# Designing a minibinder against (5-formylfuran-3-yl)methyl phosphate synthase

The target is a bacterial enzyme, (5-formylfuran-3-yl)methyl phosphate synthase, and the binder is a 73-residue protein with three helices.

Target sequence: MKVLISVVSLEEASIAIEGGADILDIKNPGEGSLGAQFAPTLLEIAALAKHYKTKCSAAIGDLGDKAGTASLAAYGAATMGMDYVKAGIVSPDQDNALHLASQIVKAVKSADKQIQAVIAGYADFRKTKNLSYHVILEVAHRAKADVVMLDTLIKDGTNLFDNLSLDEVREFVEKGHDLGMQVALAGSLNVTHLEMLTETGVDVIGIRGAVCSNNDRSSFLDKEKLVEFLAEANKCMNLM

Starting binder: SEEEAEQVDRTILAMIKARAELRRQRDANGGLAPLYQAQIDAIVAQFKALLEANPDDAPGAGERRRERFRRLS

This is the structural model for those sequences.
Amino acid sequence: MKVLISVVSLEEASIAIEGGADILDIKNPGEGSLGAQFAPTLLEIAALAKHYKTKCSAAIGDLGDKAGTASLAAYGAATMGMDYVKAGIVSPDQDNALHLASQIVKAVKSADKQIQAVIAGYADFRKTKNLSYHVILEVAHRAKADVVMLDTLIKDGTNLFDNLSLDEVREFVEKGHDLGMQVALAGSLNVTHLEMLTETGVDVIGIRGAVCSNNDRSSFLDKEKLVEFLAEANKCMNLM
Amino acid sequence: SEEEAEQVDRTILAMIKARAELRRQRDANGGLAPLYQAQIDAIVAQFKALLEANPDDAPGAGERRRERFRRLS
């Protein structure tokens, strides 16, 4: 299980690298759950990550049915030194979502076939009226994504496990693997979730709020909290 | 050497911190913003040069670096 740390600046990227993060996730919280960061910031963080051989992921938005715009965003991010390009699917219609996800994956692979395309759905789909994780699994698989993911769309203090049972999370991980994809999970996760997450066999977990000042994802990344989180994650994985 | 690698790391961190401080000063001092921006641009250029001077020496890394550099120019 790898730990992905969401960062919003070059300063936070340096803290995450020093702390030993497996993957940097470059986000803009001002633009949503998977908000896209500006291109100059993506380029400078990627250059730092390359120097230290840390993997980079770029979020490109919580995306609706504008597949041409999404294709350009995916292609753009893929040319900036990313190892992963991650898109959230905000579409109430499965056929439109498949078209959107397919164009995103094609754009990423057109830039570089080795870059991992990540298609994300939302654990809080019932209250946000988004596609269920069952549909997202099919969409990601048919679009030929490398990674399927769940996050939470609304940052309201609830976490992944407030929105899905452990059995539902297990099912998501198992089916994602059966379809030949890696699986990522996020959504206001913290140290209390580590044992459950490790038991599911998930490949990647995404963290931000739990390692920020005051546990606030809109505040600054705290190096001490990050180091402590990563130590607990390593301890949990070594016990398995 | 270990000392040289550590000095590069310290220099990278110092540049990141200095840039952040200059950006705060630029944003707080509208009338002097062009002067702070010039210093920010100089640090960004030095930061890029420092990273390029300390490349990954693995086989093929140089070709990937040159190709990427051409795409950015």

The site is mostly helical. One stretch of the target contributes L10, E11, S14, I17 and E18, and another contributes L43, E44, A47, L48, K50, H51 and Y52. The target's loop residues K53 and T54 and its helical K223 complete the surface.

In the starting binder, helix 1 places I16 against target L10, E11 and L48, and I12 against target H51 and Y52. Its D9 hydrogen-bonds to target Y52, and its R19 forms a salt bridge with target E44. From helix 2, F47 meets target L10 and L48, while L51 meets target A47 and H51.

All structures and effects described here come from computation, and none was measured in an experiment. Each variant is compared with the baseline, the best design up to that point. Below, residues belong to the binder unless labeled as the target's.

## Where helices 1 and 2 meet the target

L13H/L51W/N54H/L72V is predicted to destabilize the complex severely, and no reliable binding pose emerges. In the baseline, L51 rests on target A47 and H51, L13 and N54 only graze the target, and L72 makes no lasting contact. Tryptophan may be too bulky for the space leucine fills, although any of the changes could contribute.

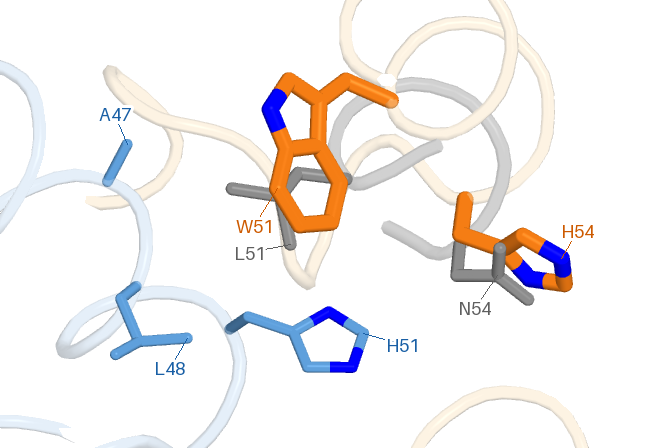
L51W and N54H overlaid on the baseline pose near target A47, L48 and H51, with old side chains gray, new ones orange and target residues blue. Throughout, dashed lines are the polar contacts of just the one model drawn; the text goes by what most predictions agree on, which may be fewer bonds.

L51W/R68K also comes out far behind in the prediction, again without a dependable pose. R68 has no regular contact with the target, and lysine keeps its charge. That makes the tryptophan shared by both variants the likelier cause.

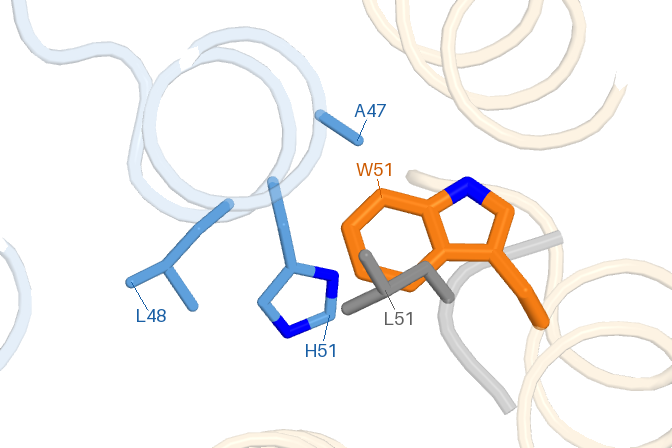
L51W overlaid on the baseline pose, beside target A47, L48 and H51.

A20Y/N54A is computed to be strongly unfavorable, and the binder can no longer be placed with confidence. A20 sits against target E11, whereas N54 merely brushes target H51. An alanine in direct contact suggests a close approach between the chains, which may leave no room for a tyrosine ring.

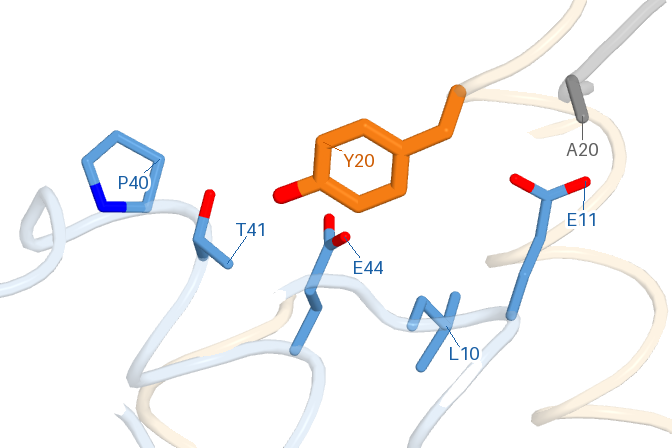
A20Y overlaid on the baseline pose, with target L10, E11, P40, T41 and E44.

A42P/K48F/P55A/A58E comes out ahead in the prediction and becomes the baseline. K48 had no stable contact, but F48 lies across target L43, E44 and A47, and its neighbor F47 now reaches target E44 too. A flat, nonpolar ring suits the leucine, the alanine and the hydrocarbon part of the glutamate. The other changed positions stay off the target, so F48 is the most plausible source of the gain, though effects on the binder's own fold cannot be excluded.

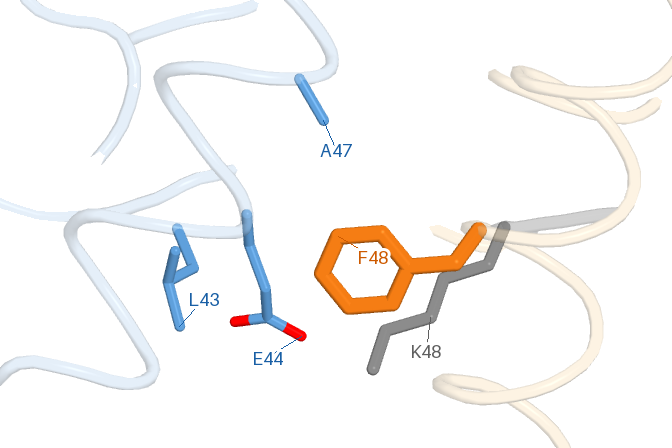
K48F with target L43, E44 and A47.

M15F/R19I is predicted to stabilize the complex substantially, and both changes join the baseline. Position 15 makes no consistent contact as either residue. R19 gives up its salt bridge to target E44, and I19 only skims target L10, but R23, one helical turn along, takes over the bridge. Meanwhile F47 loses target E44 and R66 loses target I17. R23 may be the better-placed partner for the glutamate, but the contacts alone do not account for so large a gain.

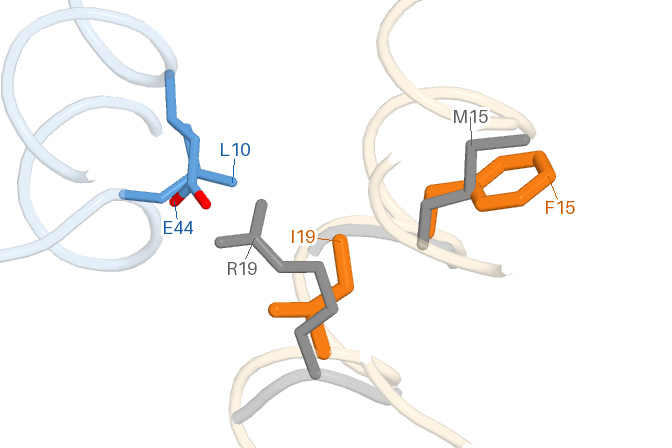
R19I and M15F, shown with target L10 and E44.

## The helix 2 face and its neighbors

F48Y/L51F is computed to be unfavorable, so the baseline stays. Y48 keeps the phenylalanine's contacts and adds a hydrogen bond to the backbone of target E44. F51 holds target A47 and H51 and extends to target L48, while F47 shifts from target L48 to target E44. The larger residue at 51 may be displacing F47, which would fit the tryptophan results. Extra contacts do not guarantee a better prediction.

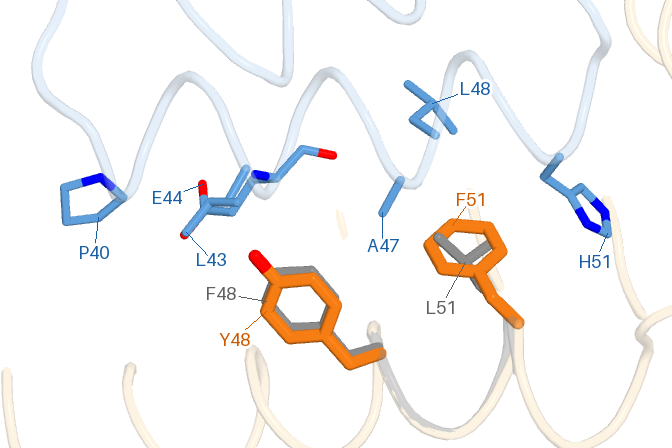
F48Y and L51F among target P40, L43, E44, A47, L48 and H51.

With F47L/F48I/E63Q/F69Y, the design comes out behind in the prediction. L47 loses target L48 and hardly reaches target L10, and I48 keeps only faint contact with target E44 and A47. Q63 lets go of target K53. Y69 gains a hydrogen bond to target S14 and stays on target E18 and Y52, but leaves target I17. New contacts from V44 and L51 apparently do not make up for the thinner packing where both rings were.

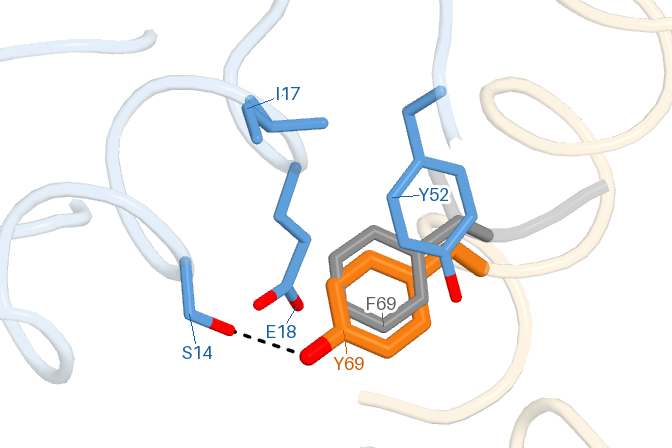
F69Y with target S14, I17, E18 and Y52.

F47L/L72V is likewise predicted to destabilize the complex. Position 72 is off the interface before and after, while L47 again retains just a light touch on target L10. L51 picks up target L48, and D56 and D57 engage target K53, but E63 loses that lysine and S73 loses its hydrogen bond to target K223. The simplest inference is that leucine is too short to span target L10 and L48 as phenylalanine does.

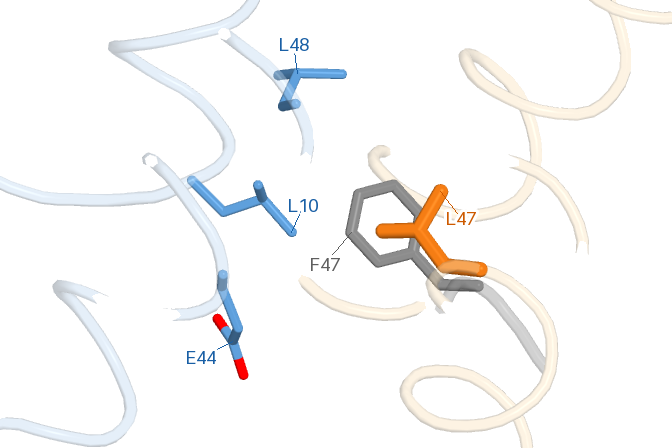
F47L with target L10, E44 and L48.

## Polar contacts and the rim of the site

D9H/R23M comes out far behind in the prediction. H9 still hydrogen-bonds to target Y52, but M23 cannot form a salt bridge and scarcely meets target E44. V44 moves onto that glutamate, and E63 slips off target K53. Leaving the target's acid without its positive partner is a likely cost, though histidine may also be a poorer match for the tyrosine than aspartate.

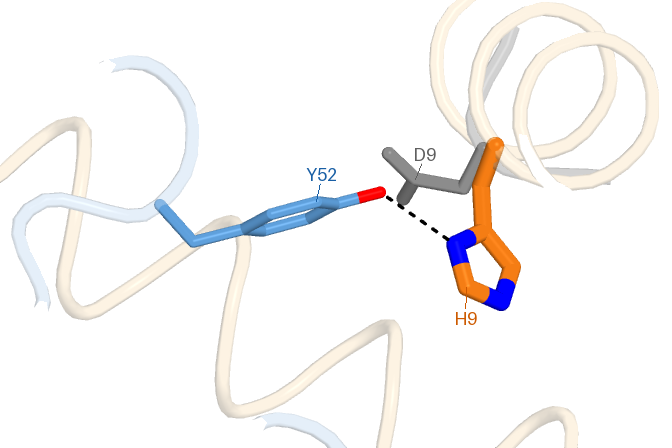
D9H beside target Y52.

G30P/V44I/F48K/A55P, which restores the starting residues at 48 and 55, is computed to be unfavorable. Positions 30 and 55 remain clear of the target, and I44 grazes target E44 just as valine did. K48 abandons the patch of target L43, E44 and A47. R65 gains a hydrogen bond to target H51, and E63 loses target K53. The result supports the idea that the ring at 48 drove the earlier gain, without isolating it.

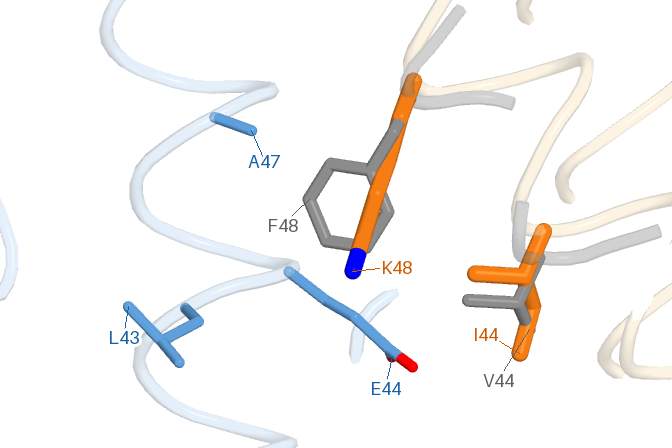
F48K and V44I near target L43, E44 and A47.

The prediction also puts V44A/F48L/E63D/R65H behind the baseline. A44 is as marginal as valine, and L48 only brushes the patch that phenylalanine covered, suggesting that being nonpolar is not enough there. The shorter D63 loses target K53, which D56 and D57 pick up. H65 keeps the hydrogen bond to the backbone of target H51 and the contact with target Y52, but no longer lies against the target's histidine.

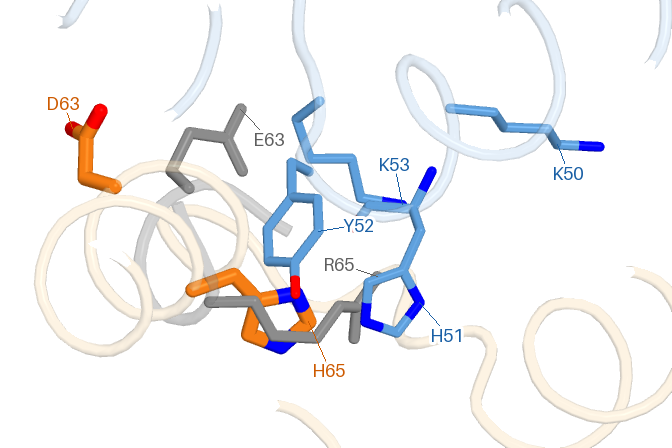
R65H and E63D along target K50, H51, Y52 and K53.

## The middle of helix 1

I16H/F48N is predicted to destabilize the complex heavily and yields no trustworthy pose. In the baseline, I16 nestles among target L10, E11, S14 and L48, and F48 covers the adjacent patch. Both nonpolar anchors turn polar at once, so the loss cannot be assigned to either alone.

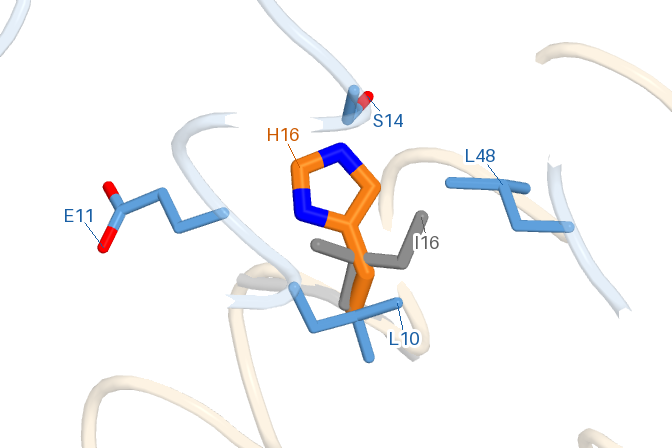
I16H with target L10, E11, S14 and L48.

I12V/I16E is computed to be highly unfavorable. V12 keeps target H51 but loses target Y52, and E16 keeps target L10 and S14 but loses target E11 and L48. D9 switches its hydrogen bond from target Y52 to target H51. E63 and S73 lose their partners, while I19 and D56 gain contacts. A carboxylate probably fits badly here, since it must shed water beside leucines and sits near the like charge of target E11.

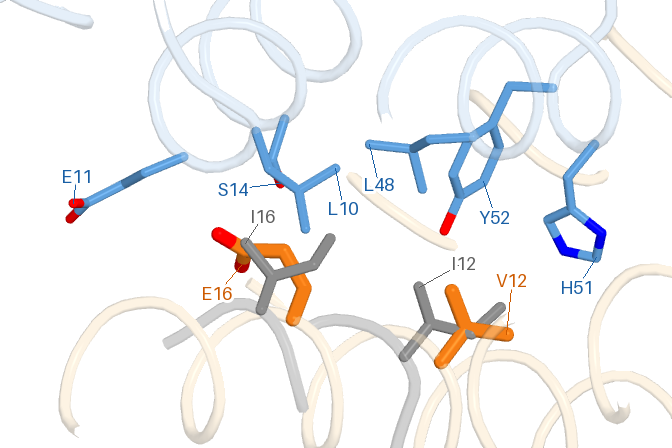
I16E and I12V facing target L10, E11, S14, L48, H51 and Y52.

I16N/L72K falls far behind in the prediction, with no convincing pose. L72 has no persistent target contact, so suspicion falls on position 16. Asparagine is uncharged and not much smaller than isoleucine, which suggests that polarity itself is poorly tolerated between the target's leucines.

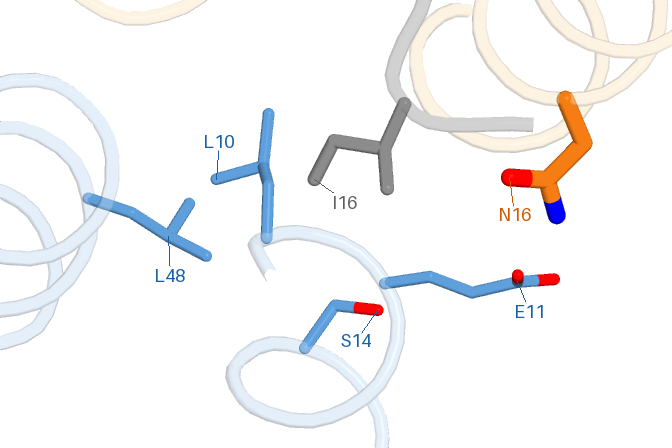
I16N overlaid on the baseline pose, among target L10, E11, S14 and L48.

For I16E/R70V, the computed effect is again strongly unfavorable, and the pose is uncertain. Besides putting an acid at 16, this variant removes the arginine that lay against target E18. Both may matter, but the glutamate is common to this result and the earlier large drop with I12V.

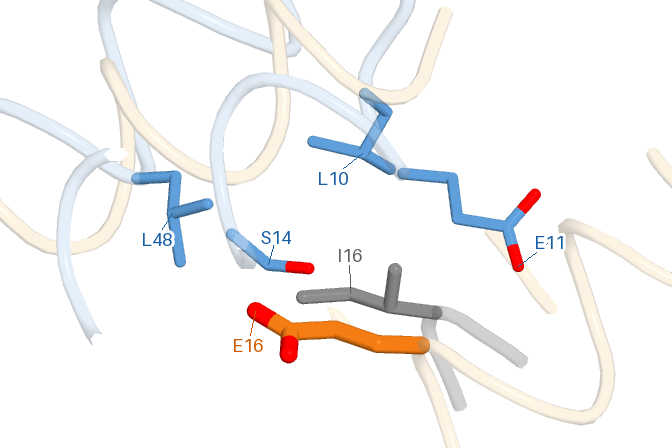
I16E overlaid on the baseline pose, next to target L10, E11, S14 and L48.

## Helix 3 and the surrounding contacts

I16V/L51V/E63M/R66Q is predicted to destabilize the complex, though less than the variants with a polar residue at 16. V16 holds target L10 and E11 but falls short of target S14 and L48. V51 retains leucine's contacts and adds a backbone hydrogen bond to target H51, and F47 gains target E44. M63 leaves target K53. Q66 keeps its contacts with target Y52 but trades a hydrogen bond to the backbone of target K53 for one to target T54. Valine seems to have suitable chemistry for position 16 but too little reach.

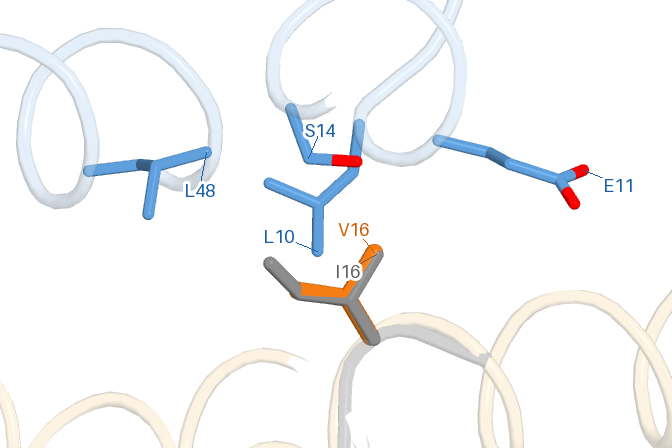
I16V with target L10, E11, S14 and L48.

G62M/E63S/R65V/S73L comes out behind by a wide margin in the prediction. M62 settles on target K53 as S63 leaves it. V65 still meets target Y52 but loses both the packing and the backbone hydrogen bond to target H51. L73 exchanges the hydrogen bond to target K223 for contact with target E18, and R66 no longer rests on target Y52. The new nonpolar contacts appear to be poor substitutes for this polar network.

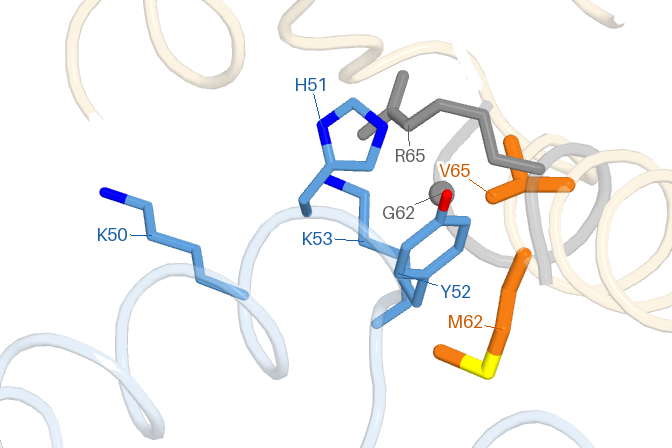
R65V and G62M beside target K50, H51, Y52 and K53.

## What this target wants from a binder

The best design carries M15F/R19I/A42P/K48F/P55A/A58E. It comes out far ahead of the starting binder in the prediction, and its modelled interface is confident.

Final binder: SEEEAEQVDRTILAFIKAIAELRRQRDANGGLAPLYQAQIDPIVAQFFALLEANADDEPGAGERRRERFRRLS

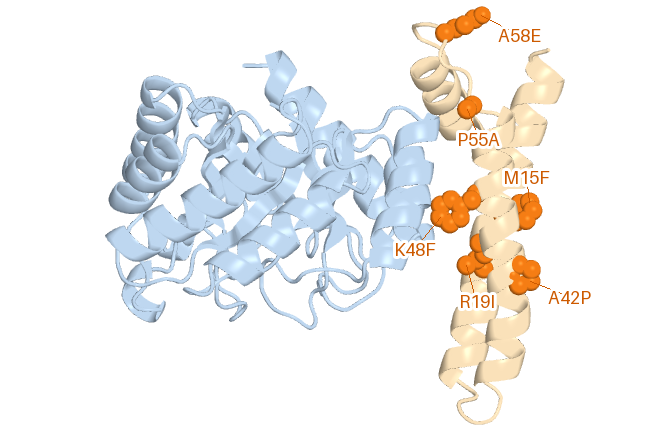
The whole final complex, with the target pale blue, the binder pale orange and side chains that differ from the start as orange spheres.

The predictions favor a nonpolar core with closely fitted side chains. I16 and F47 share target L10 and L48, F48 covers target L43, E44 and A47, L51 rests on target A47 and H51, and I12 meets target H51 and Y52. Position 20 appears best kept small.

Around that core, they favor arginines facing the target's acids: R23 with target E44, R24 with target E11, and R70 with target E18. D9 hydrogen-bonds to target Y52. Helix 3 supplies R65 and R66 for the backbone from target H51 to K53, E63 for target K53, and F69 for target I17, E18 and Y52. Just beyond it, S73 hydrogen-bonds to target K223.

Since the changes were tested in groups, the firmest warnings are those that recur. The predictions argue against polar or charged residues at 16, aromatic rings at 51, and replacing the phenylalanines at 47 and 48 with non-aromatic side chains. On thinner evidence, they also disfavor a bulky residue at 20, removing the charge at 23, and swapping the polar contacts of helix 3 for nonpolar ones.